The target was the bacterial ECF RNA polymerase sigma factor SigE.

Target sequence: MRTCSEDIREDKLAEMARQDNPVAMKTLYNHYVRYLTAICSRYIDNEDDVRDVLQDAFLKIFSSIDKFTYLGEGSLKSWLAKVTVNETLRFIKRNGRLDFVSLEKENIDIEDDEPELDNIPISEIHNMIRELKPGYRTIFNLYVFEEKSHKEIASILNIKESTSASQLHRAKAILADKIRKYQTLTPYAR

Starting binder sequence: MSPVQKALASYLLLRLIFADDNEEAREDFRKVYQALQNGEMPEEVEEIIKKYGLSFEELFERAARQ

The predicted pose of the binder on its target:
């Protein structure tokens, strides 16, 4: 049976959630939980921690929905993502997981050549991102997925802009190396 | 996602990571990537696909030539 194709009215859903309407809060949770879980999972590699952060994110969402201003289609989704990223970053900072690897300590000779832009499943790329050390992974996510500048990342993480830039550069080099190795070992990589 | 959509998403993600696209193109590619990950194809995204010639056939041909 084809489901009615009515889209969720973000403005109505947000207004009902502001009034602590239980149906609206459940609808919001059910509709967005997978999307927000995917966001947390880009930053955090431990599944139990992802569940904990997601729970905290929804608690924050429900307690802060009165601060959301509807600005058109997609604005609620964007606001939910912002709250969730902020809660994810709070978790990461609180647990002392950000240890920015010294470039002198990494004695691996990693080439800065760009890999071929095909012949790798998206799921493998996501796994390689999750394999990055937490500092690299956090900066990578903020730059690539959250569209933050190095200046903004520096402010968010309380680091220098140069640190943000050098860690991102290294993270990309590590990913390029992983991708090239995958392409060499996979049928018809080139 | 269909296999073709997965291939496009992979290509766009790699491009977002490694290519030197300008800010407008990067924002456009991010929108397409996000829509594919969510199983969506809004009209705006279809227009972006046409704007940059991101046809499924071209992507398969490029993969086959390598």

All structures and binding outcomes here were computed, not measured.

## Step 1: S10Q/L14M/F18Q/R26Y

In the binder's first helix, Ser10 hydrogen-bonded to the target's Ile120 backbone, Leu14 lay against target Leu117 and Ile125, and Phe18 covered a patch including target Pro115, Ala176 and Ile179. Binder Arg26 had no steady partner.

With these edits, predicted affinity fell sharply. No reliable pose emerged, but polar glutamine was plausibly a poor match for that largely nonpolar patch.

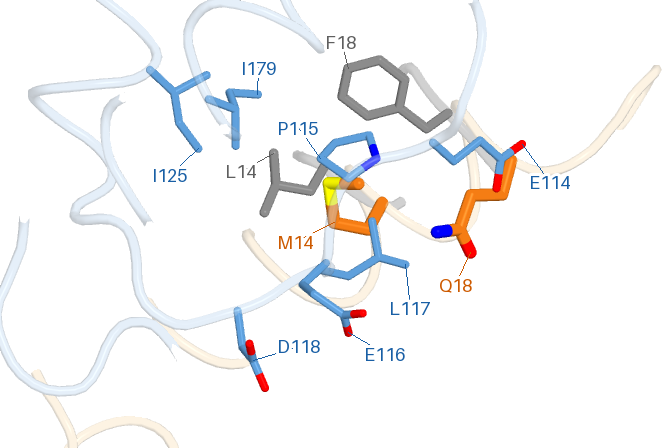
L14M/F18Q overlaid on the earlier pose near target Pro115, Leu117 and Ile179, with old side chains gray, new ones orange and target residues blue. In every panel, a dashed line is a polar contact in that particular model; the text counts only contacts that most of the models share.

## Step 2: Y11F/L14Y/F18E/Q34Y

Binder Tyr11 and Leu14 both rested on target Leu117, Phe18 occupied its nonpolar patch, and Gln34 grazed target Tyr35.

Carrying these edits, the design was probably a much weaker binder than the running best. Its placement was uncertain; burying a charge at position 18 or crowding position 14 could have been responsible.

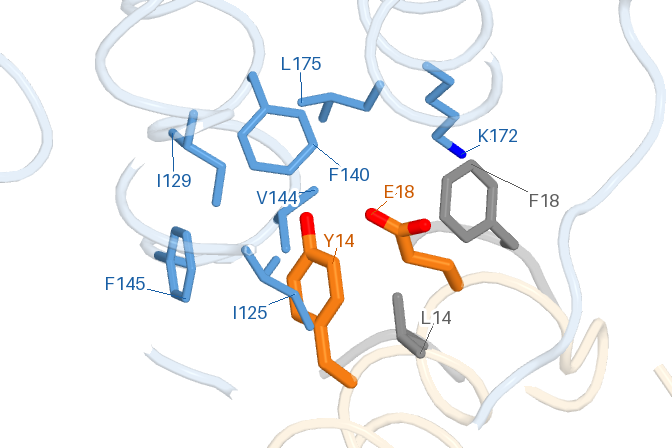
L14Y/F18E overlaid on the earlier pose near target Ile125, Phe140 and Lys172.

## Step 3: V4S/L14R/I17L

Binder Ile17 leaned on target Phe140 and Leu14 on target Leu117 and Ile125, while Val4 had no lasting contact.

The prediction marked this as a far worse binder, without a dependable pose. Arginine's charge would be costly to bury between aliphatic side chains, making L14R a suspect.

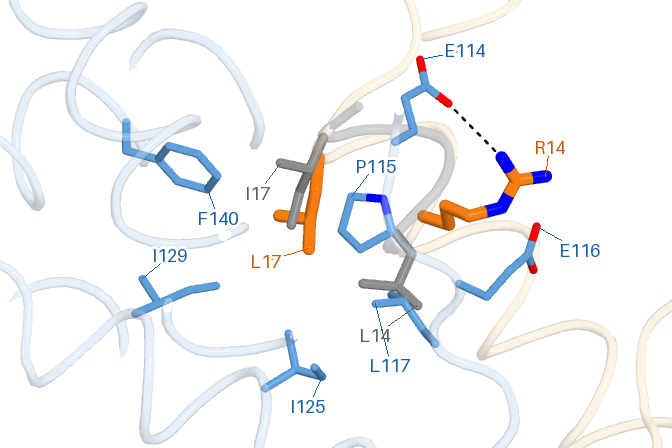
L14R/I17L near target Leu117, Ile125 and Phe140.

## Step 4: Y11L/A19I/E27R/Q34E

Binder Tyr11 touched target Leu117, Ala19 and Gln34 only brushed target Glu114 and Tyr35 respectively, and Glu27 had no steady partner.

Here, predicted binding improved, and the variant became the running best. In a shifted pose, binder Leu11 and Ile19 both met target Leu117, Leu14 reached target Ile179, and Arg27 formed a backbone hydrogen bond with target Glu147. A fuller nonpolar surround for Leu117 may have helped, though no edit was tested alone.

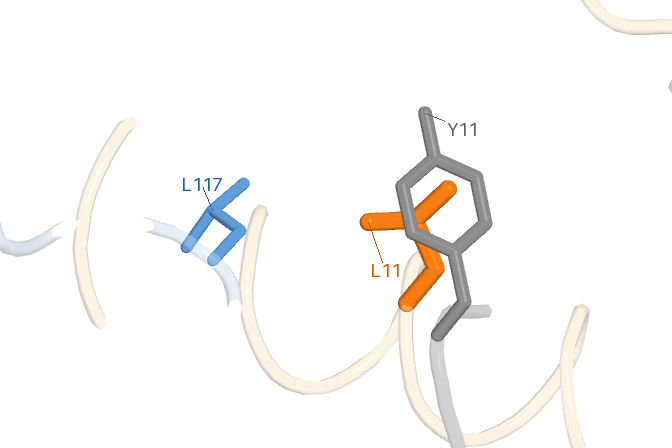
Y11L beside target Leu117.

## Step 5: L14V/N22S/A64K

Binder Leu14 now contacted target Leu117, Ile120, Ile125 and Ile179; Asn22 and Ala64 had no steady partners.

Binding-wise, the variant was predicted to be improved, and all three edits were carried forward. Yet binder Val14 retained only target Leu117, and Ser22 and Lys64 gained nothing. The contacts did not explain the result.

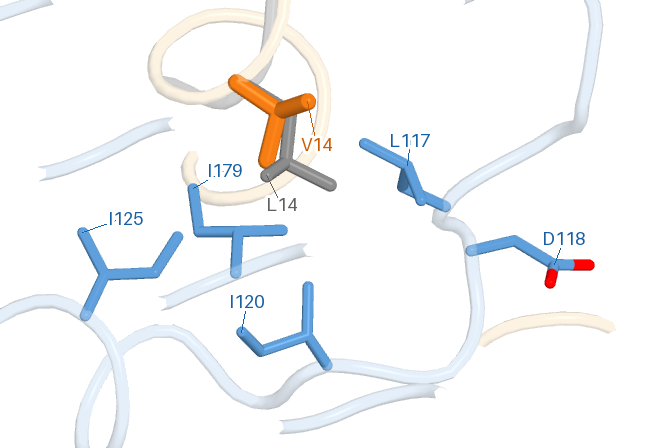
L14V near target Leu117, Ile120, Ile125 and Ile179.

## Step 6: L13K/F18I/Q37Y/R65K

Binder Leu13 nestled among target Ile122, Ile125 and Phe140, and Phe18 against target Ala176 and Ile179. Binder Gln37 touched target Tyr35, and Arg65 formed a salt bridge with target Asp118.

With these edits, computed affinity dropped steeply, and no trustworthy pose remained. Lysine in a hydrophobic cluster and the missing ring at position 18 were both plausible causes.

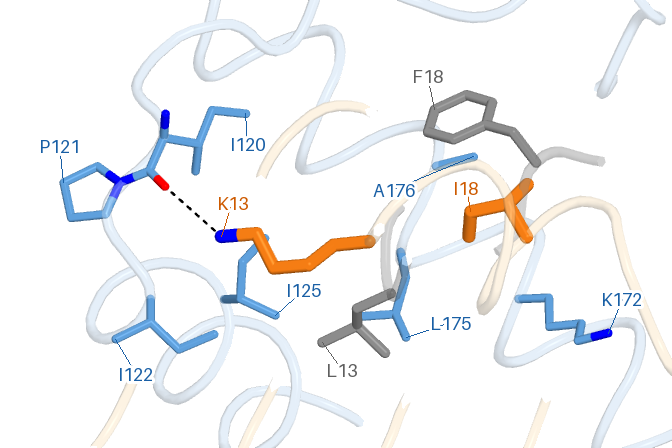
L13K/F18I near target Ile122, Ile125 and Ala176.

## Step 7: Q5L/V14L/L36A/Q37M

Binder Val14 touched only target Leu117, and Gln37 lay against target Tyr35. Binder Gln5 and Leu36 had no stable contacts.

Carrying these edits, the design was probably a stronger binder, and it became the running best. The restored Leu14 regained target Ile125 and Ile179, while binder Lys6 picked up target Ile122 and Met37 skimmed target Ala38. Leucine's longer reach may have contributed, although valine had been tolerated in step 5.

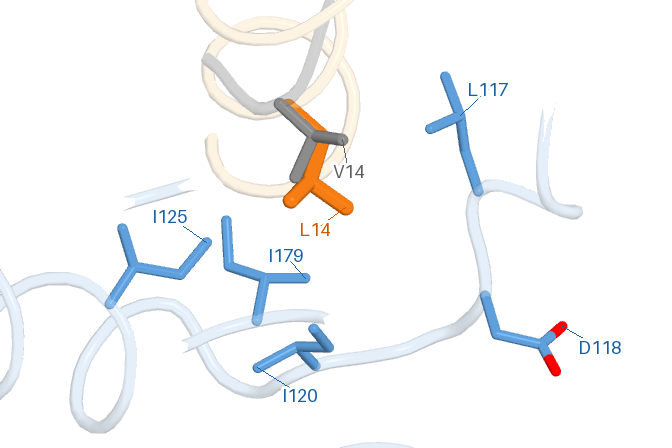
V14L near target Leu117, Ile125 and Ile179.

## Step 8: F18R/F29L/E34Y/Q66A

Binder Phe18 covered target Pro115, Leu117, Ala176 and Ile179, and Phe29 sat against target Val144 and Phe145. Binder Glu34 hydrogen-bonded to target Tyr35, and Gln66 touched target Asn119 and Pro121.

This was probably a worse binder. Its Arg18 formed a salt bridge with target Asp112 but came close to the like-charged target Arg180, while its Leu29 and Ala66 kept only faint contacts. Lost packing and repulsion may have outweighed both the bridge and binder Tyr34's hydrogen bond to target Arg42.

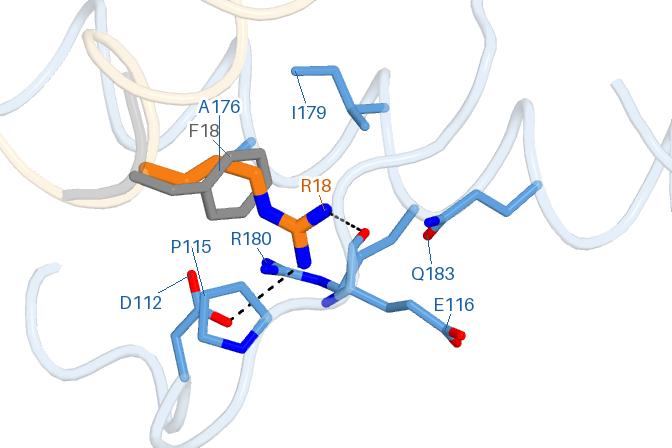
F18R near target Asp112, Pro115, Ile179 and Arg180.

## Step 9: S10D/L16I/F29L/R30M

Binder Ser10 hydrogen-bonded to the target's Ile120 backbone, Leu16 grazed target Val144, Phe29 covered target Val144 and Phe145, and Arg30 paired with target Glu147.

Predicted binding suffered badly. Binder Asp10 lost the hydrogen bond and Met30 the salt bridge, although Ile16 settled against target Val144 and Leu29 kept target Phe145. Aspartate normally cannot donate a hydrogen bond as serine does, and methionine has no charge, so lost polar anchors were a likely cause.

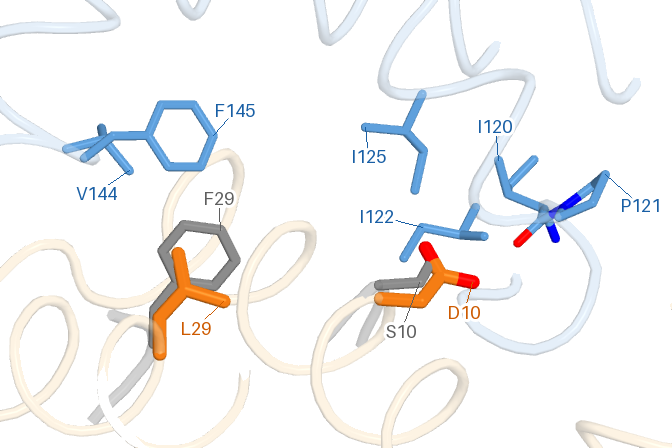
S10D/F29L near target Ile120, Ile122, Val144 and Phe145.

## Step 10: L14I/R26M/R30K/N38Q

Binder Leu14 touched target Leu117, Ile125 and Ile179. In the binder's second helix, Arg26 now hydrogen-bonded to target Tyr143 and Lys148, Arg30 paired with target Glu147, and Asn38 hydrogen-bonded to target Lys77.

Binding-wise, the variant was predicted to be severely impaired. Those hydrogen bonds and the salt bridge all disappeared, and binder Ile14 traded target Ile179 for Ile120. Even lysine did not reproduce arginine's pairing, suggesting that geometry mattered as well as charge.

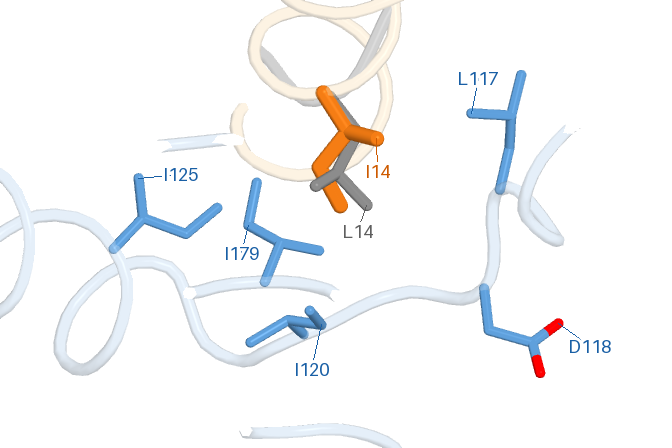
L14I near target Leu117, Ile120, Ile125 and Ile179.

## Step 11: S10L/L13M/F29M/Q66H

Binder Ser10 bonded to the target's Ile120 backbone, with Leu13 beside it against target Ile122, Ile125 and Phe140. Binder Phe29 covered target Val144 and Phe145, and Gln66 touched target Asn119 and Pro121.

With these edits, predicted affinity fell a long way, leaving no credible pose. Removing serine's small hydroxyl side chain may have hurt, as in steps 1 and 9.

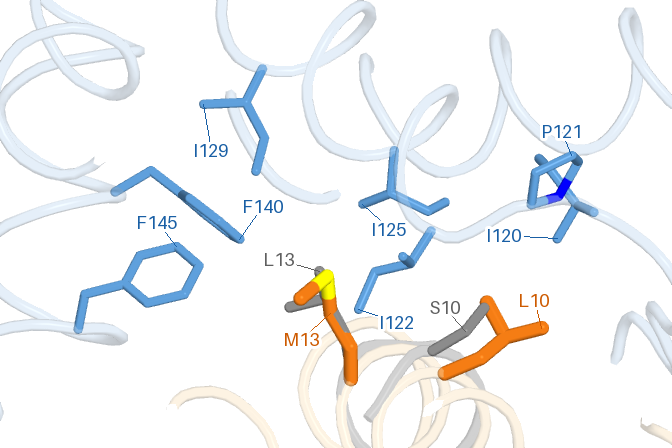
S10L/L13M near target Ile120, Ile122, Ile125 and Phe140.

## Step 12: L11F/F18L/E34R/Q66R

Binder Leu11 and Phe18 shared target Leu117, Glu34 hydrogen-bonded to target Tyr35, and Gln66 lay against target Asn119 and Pro121.

Carrying these edits, the design was probably a weaker binder than the running best. Its Phe11 kept target Leu117, but its Leu18 lost that contact, Arg34 left target Tyr35, and Arg66 held only target Pro121. Leucine may have been too small to span the patch that phenylalanine covered.

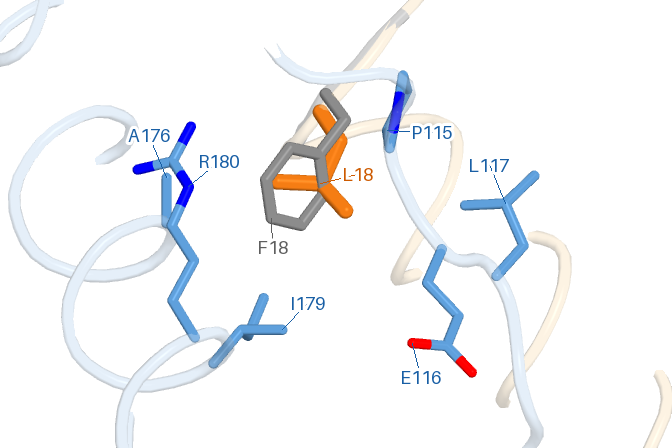
F18L near target Pro115, Leu117, Ala176 and Ile179.

## Step 13: L11Y/I17W/M37F

Binder Ile17 fitted among target Phe140, Leu175, Ala176 and Ile179. Binder Leu11 rested on target Leu117, and Met37 brushed target Ala38.

The variant was predicted to be a far worse binder. Its Trp17 reached target Lys172 and its Phe37 target His126, but Tyr11 hardly met target Leu117, and Leu13 lost target Ile122 and Phe140. The bulky rings may have pried the first helix from its seat.

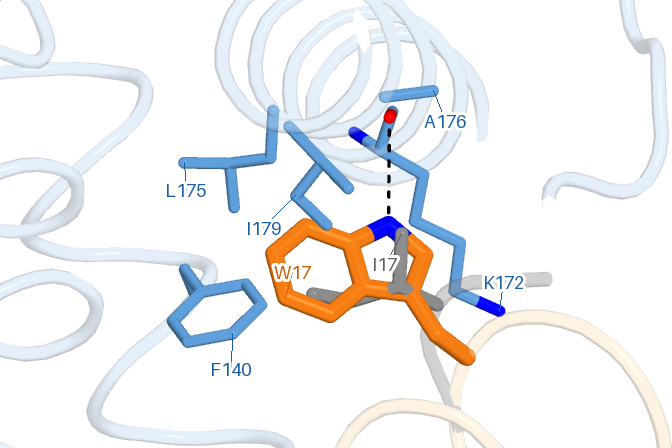
I17W near target Phe140, Lys172, Leu175 and Ile179.

## Step 14: I17V/D21E/R30Q/R62K

Binder Ile17 filled its hydrophobic pocket, Asp21 and Arg30 formed salt bridges with target Lys172 and Glu147 respectively, and Arg62 made a backbone hydrogen bond with target Asn119.

Modelled binding suffered greatly. Binder Glu21 preserved its bridge, but Gln30 did not, Lys62 lost the hydrogen bond, and Val17 no longer reached target Leu175 or Ile179. An underfilled pocket and fewer polar links probably added up.

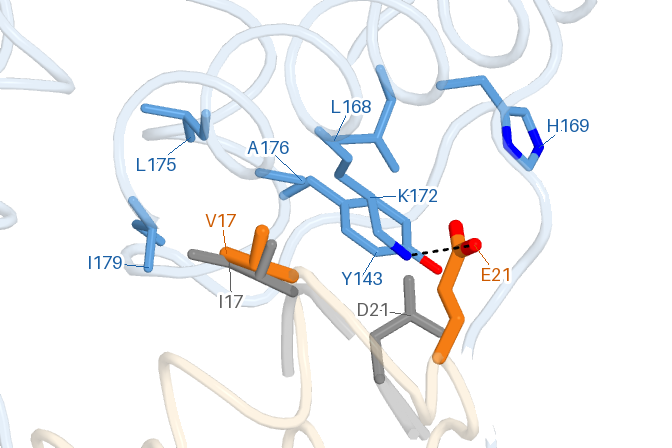
I17V/D21E near target Tyr143, Lys172, Leu175 and Ile179.

## Step 15: V4I/A25F/N38D/F60E

Binder Asn38 hydrogen-bonded to target Lys77; Val4, Ala25 and Phe60 had no steady partners.

Binding-wise, the variant was predicted to be about unchanged, and the running best stayed. Binder Asp38 and Glu34 both formed salt bridges with target Lys77, while Leu13 lost target Phe140. The new bridges may have added little because ion pairs must compete with water.

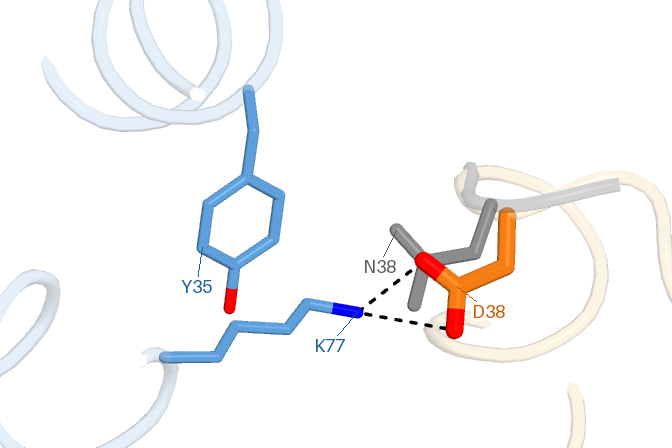
N38D near target Tyr35 and Lys77.

## Step 16: F18L/E34F/N38D/Q66R

Binder Phe18's patch included target Leu117, Glu34 and Asn38 hydrogen-bonded to target Tyr35 and Lys77 respectively, and Gln66 touched target Asn119 and Pro121.

With these edits, predicted affinity fell. Binder Asp38 paired with target Lys77, but Leu18 again missed target Leu117, and Phe34 and Arg66 made only glancing contacts. The resemblance to step 12 implicated positions 18, 34 and 66 without separating them.

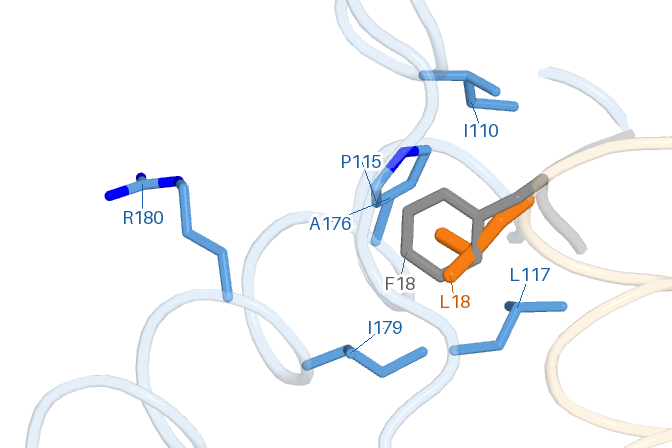
F18L near target Pro115, Leu117, Ile179 and Arg180.

## What the predictions favor

The best design came from step 7 and carried Q5L/Y11L/A19I/N22S/E27R/Q34E/L36A/Q37M/A64K. It was predicted to bind far better than the start, with a confidently modelled interface.

Final binder sequence: MSPVLKALASLLLLRLIFIDDSEEARRDFRKVYEAAMNGEMPEEVEEIIKKYGLSFEELFERAKRQ

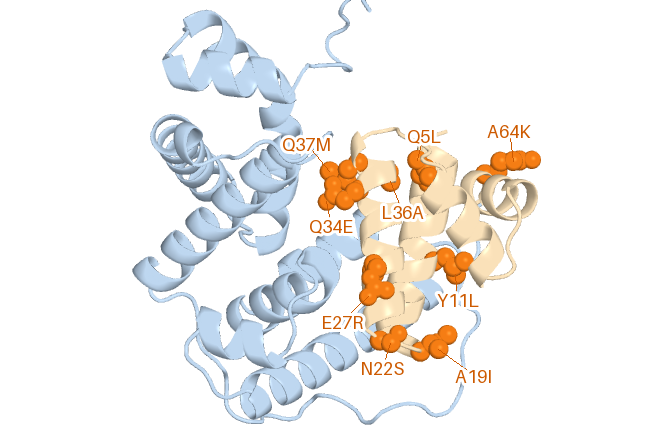
The final complex, with the target pale blue, the binder pale orange and side chains that differ from the start as orange spheres.

Since edits always came in groups, the preferences at single positions were inferences. The predictions favored a hydrophobic first helix: binder Leu13, Leu14 and Ile17 against the surface formed by target Ile122, Ile125, Phe140 and Ile179, with Leu11 and Ile19 on target Leu117. Binder position 18 favored phenylalanine, spanning target Pro115, Leu117, Ala176 and Ile179, and position 10 a small hydrogen-bonding serine beside the target's Ile120 backbone.

On the binder's second helix, they favored aromatic Phe29 against target Val144 and Phe145, Arg26 bonding to target Tyr143 and Lys148, Arg30 pairing with target Glu147, and Glu34 bonding to target Tyr35. Binder position 38 appeared to accept either asparagine or aspartate opposite target Lys77.

The changes to avoid, by these predictions, were charges at binder positions 13, 14 or 18, a larger or smaller side chain at 17, and the loss of Ser10, Phe18 or Arg30. Extra salt bridges did not appear to make up for lost hydrophobic fit.